Client: A glutamine on one helix of my target, an SseB family protein from Eubacteriales, meets both a tryptophan and a leucine of my minibinder.

The target sequence is: MKMKEDENRRLNQALEDAVQGLQKAPTQEQLAHTLTVVRRVMQAGGQWIAAVETTPGASAALRPKIVQTADGGRWWYAFTSFDEQMKSPDAVKSTFWADINSLFDAALAAEEIQGIILNPWHCTLQLDKTLIRIIKP

The starting binder is: SLEDKEDARKLRKFDKRDGVDDPKYVELLVKFWANIRKRAREILTAQGVGDAGTKEQRKEVDIELLRFYFDPDNRFRLQ

Folding the sequences together gives this model.
Amino acid sequence: MKMKEDENRRLNQALEDAVQGLQKAPTQEQLAHTLTVVRRVMQAGGQWIAAVETTPGASAALRPKIVQTADGGRWWYAFTSFDEQMKSPDAVKSTFWADINSLFDAALAAEEIQGIILNPWHCTLQLDKTLIRIIKP
Amino acid sequence: SLEDKEDARKLRKFDKRDGVDDPKYVELLVKFWANIRKRAREILTAQGVGDAGTKEQRKEVDIELLRFYFDPDNRFRLQ
């Protein structure tokens, strides 16, 4: 059953607010609160926009786009809103709404990445597999 | 350890306020915090700071380690 857009927006707004609070007061308690909000949004059936790409010359298969950070790490991008997606200086050309629970399962299974970077340009949360396993044990 | 028990007590107060009552989740958070504290002490020891530094020095290192998770200006400079 698809979640209504208004409920998903409300859930992701609460998450964005939690990340902003963590950025203003970076403490272990604020990180715990932020992770708890992520877990709650996931458990409620919340969705994020996932950046994907198509495979040239093959069936139109979608796979998550891999982004490499300066330290050599490999990550998937996700966004809580179109506003966050549109902040990207490299236009993300293909996206779709993904169930957070399913996205976490896919990320944990993908050996080529370290995790998911949520909202890379503003309300950023870098969810490595250690954090994902805490959220979804 | 006594620190892990204290962390669990603090997290149970926090989890109750947020409406989460899941002992396994709390246990995983406590282990995560213990790892952050261990890494902070190791960094200070490697810098030559005796007895893993003062409480204030450890807090500063803890905050820097946490910035990896939420600071867009730092995520591409992590060593």
């Amino acid at each position: 059953m698809k979640m209504k857009e208004d409920e998903n927006r409300r859930l992701n707004q609460a998450l964005e607010d939690a990340v902003q609070g963590l950025q203003k007061a970076p403490t272990q308690e604020q990180l715990a609160h932020t992770l708890t909000v992520v877990r709650r949004v996931m458990q409620a059936g919340g969705q994020w926009i996932a950046a994907v790409e198509t495979t040239p010359g093959a069936s139109a298969a979608l796979r998550p786009k891999i982004v490499q950070t300066a330290d050599g790490g490999r990550w998937w991008y996700a966004f809580t809103s179109f506003d966050e997606q549109m902040k990207s200086p490299d236009a993300v050309k293909s996206t779709f709404w993904a169930d957070i629970n399913s996205l976490f399962d896919a990320a944990l299974a993908a050996e080529e990445i370290q995790g998911i970077i949520l909202n890379p340009w503003h309300c950023t949360l870098q969810l490595d597999k250690t954090l994902i396993r805490i959220i979804k044990p | 350890s006594l620190e892990d028990k204290e962390d669990a007590r603090k997290l149970r107060k926090f989890d109750k306020r947020d409406g989460v009552d899941d002992p396994k989740y709390v246990e995983l958070l406590v282990k995560f915090w213990a790892n952050i504290r261990k890494r902070a002490r190791e960094i200070l020891t490697a810098q030559g700071v005796g007895d893993a530094g003062t409480k204030e020095q450890r807090k500063e290192v803890d905050i820097e380690l946490l910035r990896f998770y939420f600071d867009p200006d730092n995520r591409f400079r992590l060593q």

Consultant: Every structure and outcome here is computed, from assessing modelled interfaces, and none is measured. Each step is compared with the parent, the best design so far. Residues are the binder's unless I assign them to the target.

Client: What comes of W33->F with R75->P?

Consultant: The pair ranks far lower. W33 lies against target Q28 and A32, while R75 has no stable partner. The variant cannot be placed reliably, so contacts give no explanation, though proline may disrupt helix 4.

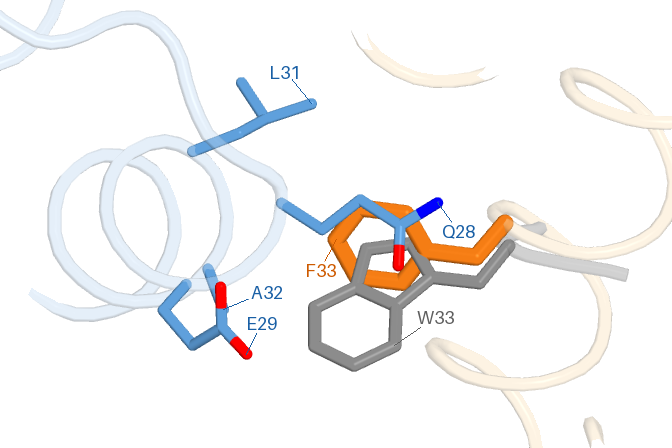
W33->F is overlaid on the parent's pose, old side chain gray and new orange, with target Q28, E29, L31 and A32 in blue. In every panel, a dashed line is a polar contact in that particular model; a bond that most other predictions lack is treated as absent in the text.

Client: And F70->Q with F76->R?

Consultant: Predicted binding is much weaker. F70 covers target L22, Q23 and P26, whereas glutamine keeps only the leucine. R76 gives up target T69, the binder shifts, and I63 and F68 lose packing too. Polar side chains probably replace these rings poorly, but their effects cannot be separated.

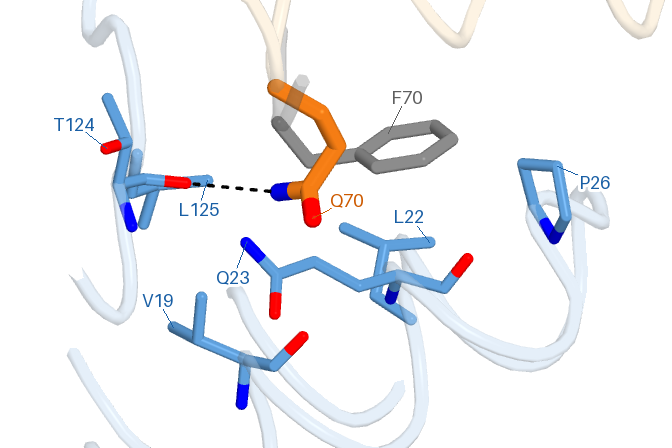
F70->Q is shown near target L22, Q23 and P26.

Client: What about L11->G, F14->L and L29->I?

Consultant: They rank lower. Position 11 stops grazing target A32, position 14 leaves target E29 and H33, and position 29 moves from target I134 to A32. Glycine may also loosen helix 1.

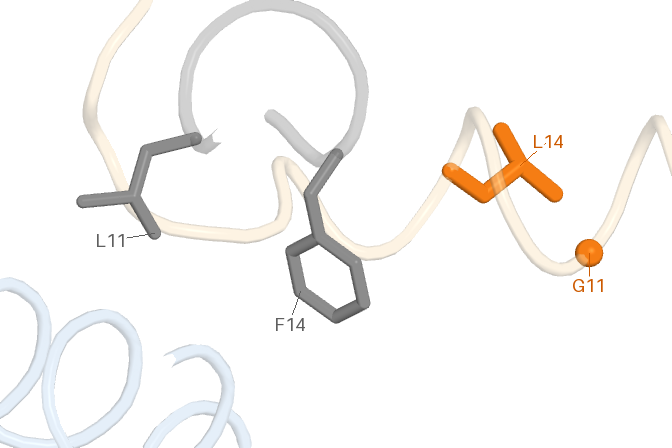
F14->L and L11->G are shown with the parent overlaid on the new pose.

Client: Suppose W33->F comes alone?

Consultant: It is predicted to stabilize the complex and is carried forward. The smaller ring keeps target Q28 and A32 and reaches target L31, which F32 releases. It may fit this helix more comfortably. The result also implicates proline in the first step.

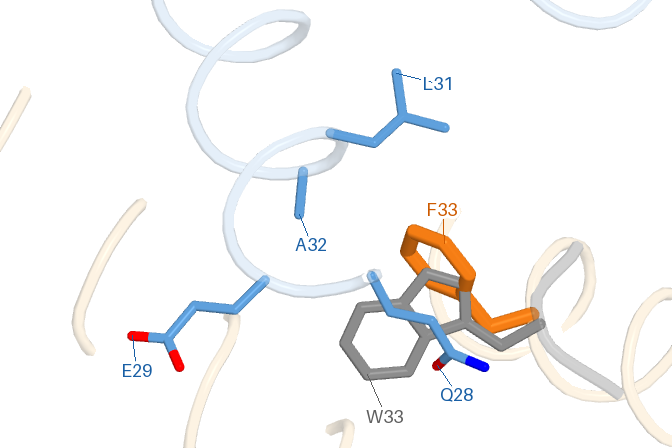
W33->F appears beside target Q28, L31 and A32.

Client: Then L11->V with F33->Q?

Consultant: The ranking hardly moves, so the parent stays. Position 11 still brushes target A32. Q33 trades packing on target L31 and A32 for hydrogen bonds with target Q28, suggesting that a polar side chain can compensate here.

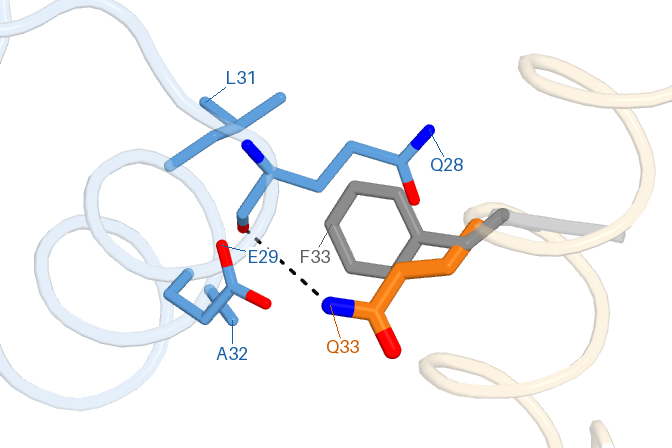
F33->Q is drawn with target Q28, L31 and A32.

Client: How do F14->L and D15->L fare?

Consultant: This variant is predicted to bind more tightly and becomes the parent. L14 keeps target E29 but loses target H33, and L15 lightly meets target T36, where aspartate had no lasting contact. R37 gains a hydrogen bond to target Q28. Leucine favors helices more than aspartate does, which may contribute, but neither change is isolated.

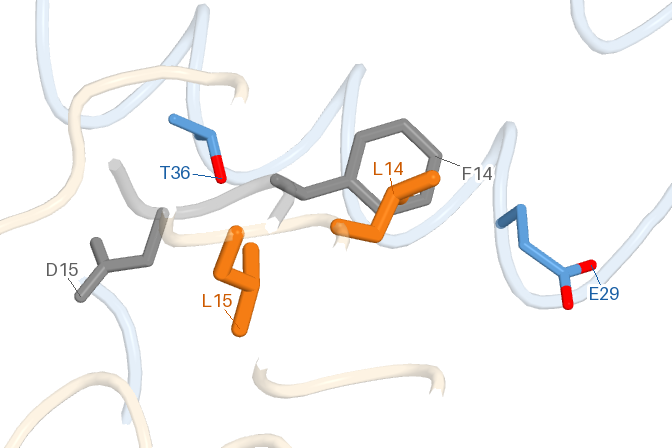
F14->L and D15->L appear near target E29 and T36, with the parent overlaid on the new pose.

Client: What follows from R75->K with F76->W?

Consultant: Predicted stability is about the same. Tryptophan leaves target T69, I117, T124 and Q126 for a backbone hydrogen bond with target A70 and packing on target D71. K75 stays marginal, while R77 picks up target T69 and Q126, perhaps offsetting the loss.

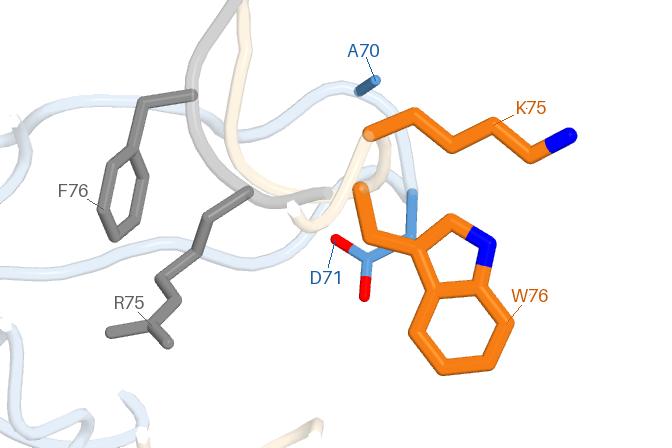
F76->W and R75->K appear near target A70 and D71, with the parent overlaid on the new pose.

Client: And R75->K by itself?

Consultant: It ranks level with the parent. Arginine only skims target T69, A70 and Q126 in this pose, and lysine skims just the alanine, so little seems at stake.

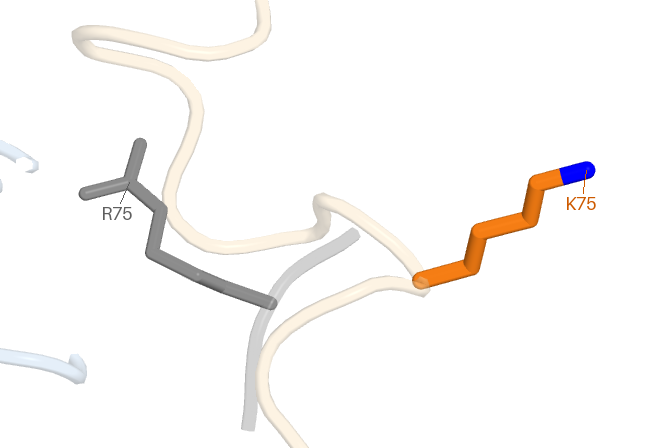
R75->K is shown with the parent overlaid on the new pose.

Client: What do Y25->F and D62->F do?

Consultant: They leave predicted binding essentially unchanged. F25 loses tyrosine's hydrogen bonds to target T36 but rests against it, keeping target R39 and I134. F62 likewise loses a hydrogen bond to target Q28 while staying in contact. Packing may substitute for those bonds.

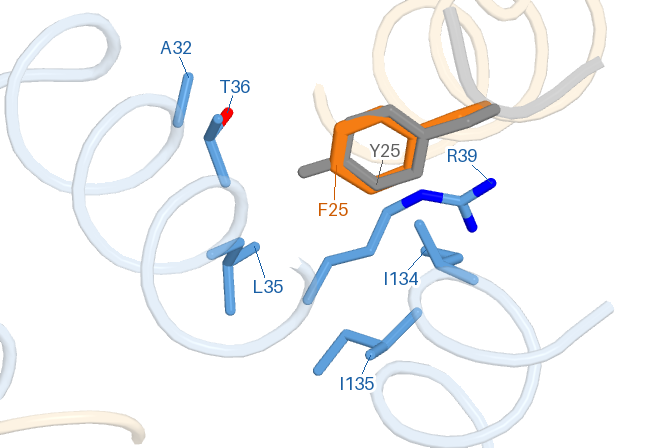
Y25->F sits among target T36, R39 and I134.

Client: How about D7->Q, L14->F and D62->F?

Consultant: Together they rank higher, giving a new parent. Q7 hydrogen-bonds to target Q28, which the shorter aspartate did not engage, and F14 again spans target E29 and H33. F62 lies against target Q28 without aspartate's hydrogen bond. The added reach of helix 1 is a plausible cause, though credit belongs to the set.

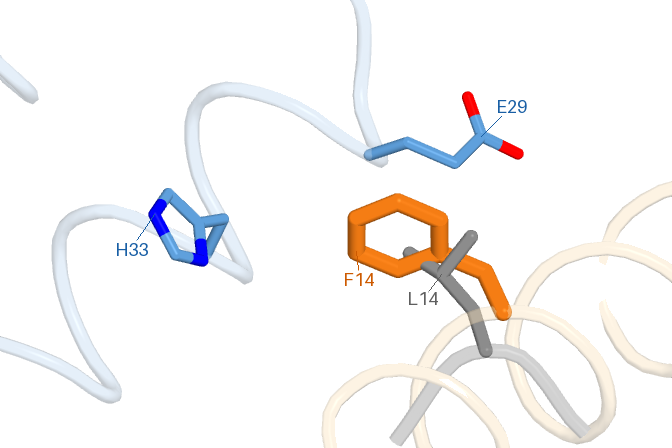
L14->F faces target E29 and H33.

Client: And K10->A with F76->N?

Consultant: There is no real difference in rank. K10 only grazes target Q28 and E29, and alanine still grazes the latter. Position 76 moves from target P120 and W121 to A70, so its ring appears dispensable.

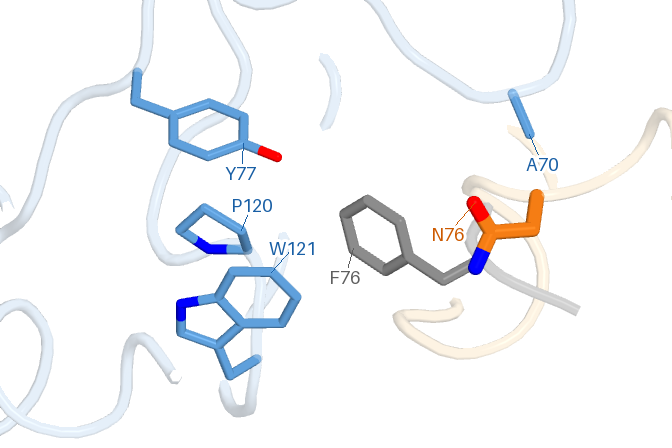
F76->N is shown with target A70, P120 and W121.

Client: What of Y25->F, I63->E and R75->I?

Consultant: Predicted binding holds steady. F25 keeps its packing without the hydrogen bonds, and E63 retains only a faint touch on target P26. I75 loses arginine's hydrogen bonds to target T124 and Q126 but lies against both and target I117, so nonpolar contact may suffice.

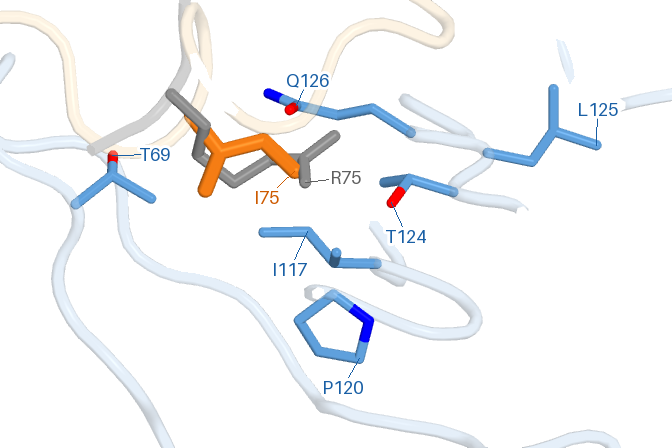
R75->I is drawn near target I117, T124 and Q126.

Client: Where do R37->A, L66->F and P72->A land?

Consultant: They are predicted to destabilize the complex. A37 cannot hydrogen-bond to target Q28 as arginine does, and A72 loses target W121 and most contact with target T124. F66 spreads from target T27 onto P26, Q28 and L31, yet F70 and R75 lose hydrogen bonding. The broader packing apparently fails to repay these losses.

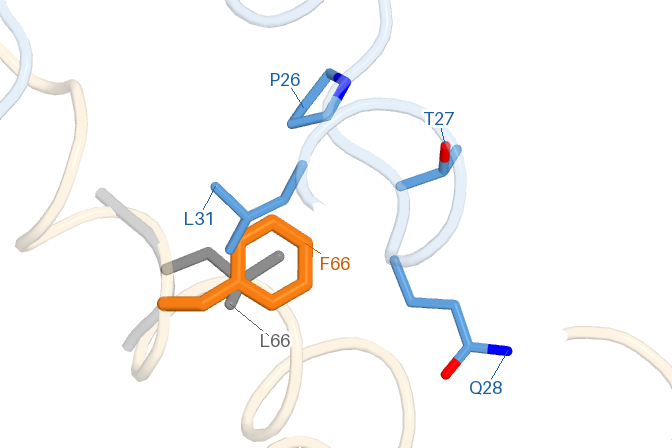
L66->F lies beside target P26, T27, Q28 and L31.

Client: What happens with F14->Y and F70->Y?

Consultant: The variant ranks alongside the parent. Y14 still covers target E29 and H33, and Y70 target L22, Q23 and P26, although its backbone hydrogen bond goes. Both sites seem to have room for a hydroxyl.

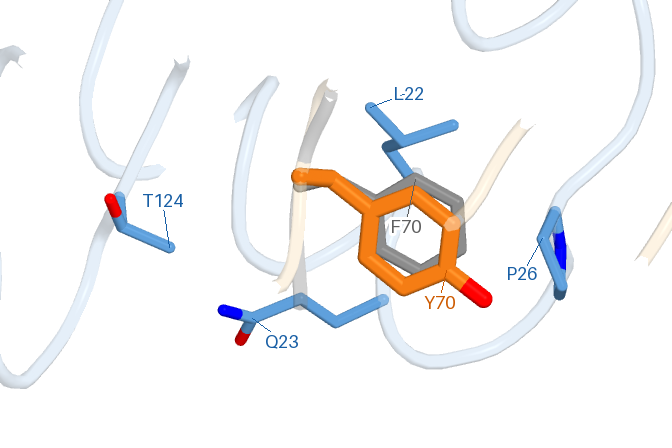
F70->Y appears with target L22, Q23 and P26.

Client: And L15->P, D22->N and R37->P?

Consultant: That combination ranks far lower. In the parent, L15 brushes target A32 and T36, D22 forms a salt bridge with target R39, and R37 bonds to target Q28. No trustworthy placement emerges for the variant. Prolines probably distort helices 1 and 2, and asparagine lacks the bridging charge.

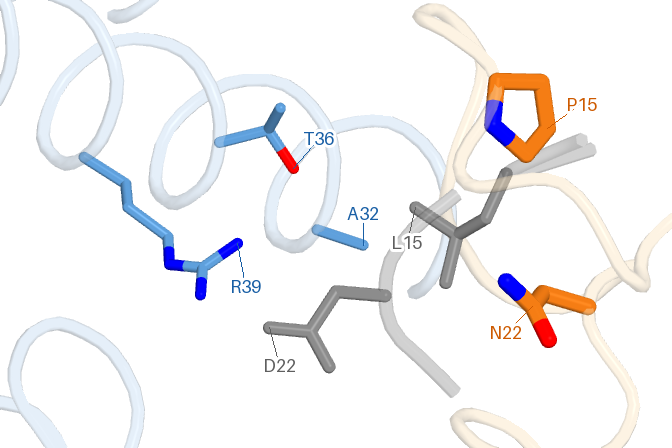
L15->P and D22->N are overlaid on the parent's pose near target A32, T36 and R39.

Client: How do L15->G, D18->T and R37->A compare?

Consultant: Weaker binding is predicted. T18 keeps the backbone hydrogen bond to target R40 but loses target H33, while G15 and A37 lose their contacts. R37->A also occurs in an earlier lower-ranking step, hinting that its bond to target Q28 matters, though it never comes alone.

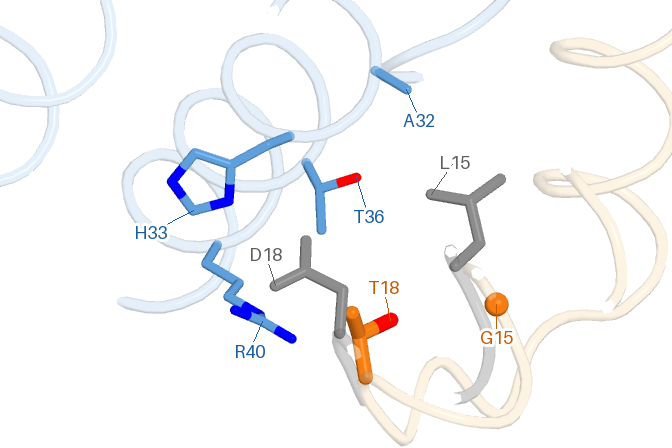
D18->T and L15->G are shown with target A32, H33, T36 and R40.

Client: What does R75->H do?

Consultant: It is predicted to be neutral for stability. Histidine preserves the hydrogen bonds to target T124 and Q126 and exchanges target T69 for P120, apparently doing much the same job.

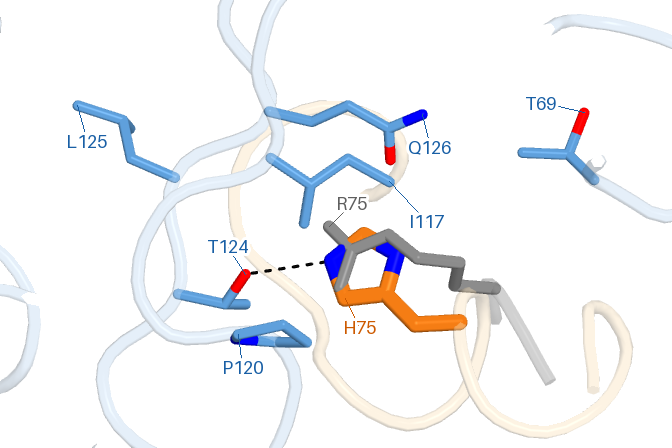
R75->H sits near target I117, P120, T124 and Q126.

Client: And Y25->F, K31->R and Q79->N?

Consultant: The rank is much the same. F25 again packs against target T36, R39 and I134 without hydrogen bonding. Position 31 has no settled partner either way, and position 79 loses only a glancing contact with target A70.

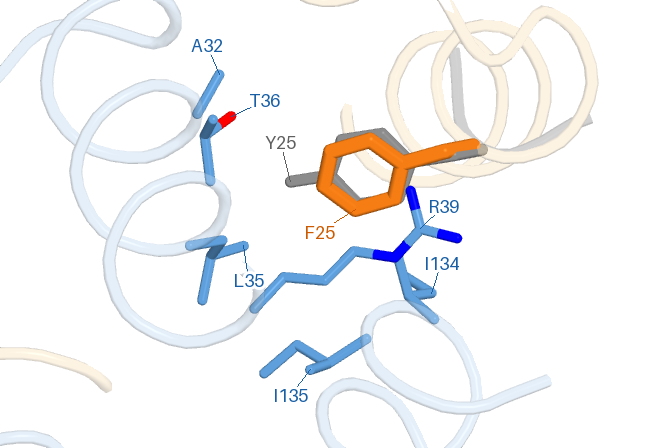
Y25->F is drawn against target T36, R39 and I134.

Client: What about D18->E, F68->K and R75->I?

Consultant: Expected binding is comparable to the parent's. Glutamate conserves aspartate's charge and its bonds to target H33 and R40. K68 leaves target W75 and scarcely reaches target Q126, while I75 trades hydrogen bonding for packing around target I117, P120 and T124. The contacts do not explain why losing the F68 ring is tolerated.

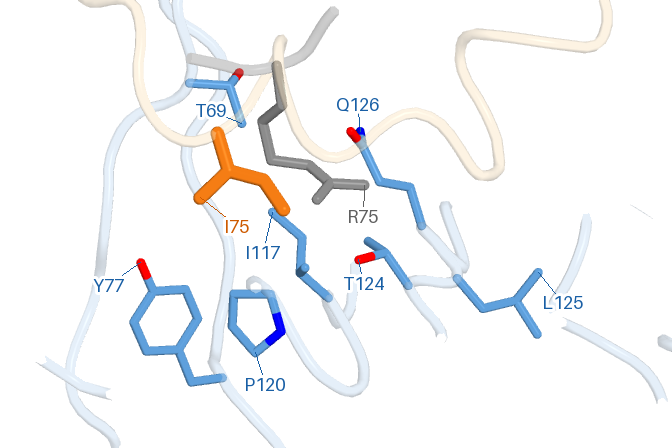
R75->I appears among target I117, P120 and T124.

Client: Which design is best overall?

Consultant: The one carrying D7->Q, D15->L, W33->F and D62->F, with F14 back in place. It ranks far higher than the start, and its interface is predicted with confidence.

Its sequence is: SLEDKEQARKLRKFLKRDGVDDPKYVELLVKFFANIRKRAREILTAQGVGDAGTKEQRKEVFIELLRFYFDPDNRFRLQ

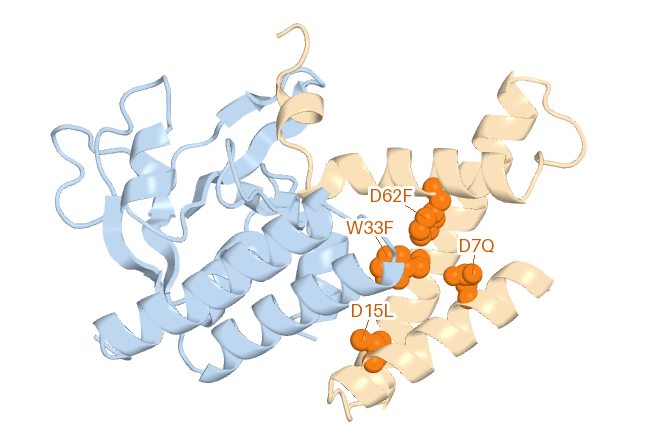
The whole complex shows the target in pale blue and the binder in pale orange, with side chains that differ from the start as orange spheres.

Client: So what does this target want from a binder?

Consultant: The predictions favor surrounding target Q28 with long hydrogen-bonding side chains at 7 and 37 and packing from 33 and 62. At 33, phenylalanine is preferred to tryptophan, and glutamine appears acceptable.

They also favor an aromatic ring at 70 over target L22, Q23 and P26, and nonpolar packing from 25, 28, 29 and 32 around target I134, where the Y25 hydroxyl seems optional. The best design has a ring at 14 and an acid at 18 beside target H33, plus D22 opposite target R39, though none is tested alone. Positions 68, 75 and 76 accept more variety.

The changes to avoid, all judged from combinations, are proline or glycine substitutions within helices, polar replacements of both F70 and F76, and shortening 18 or 37 until their side chains no longer reach the target.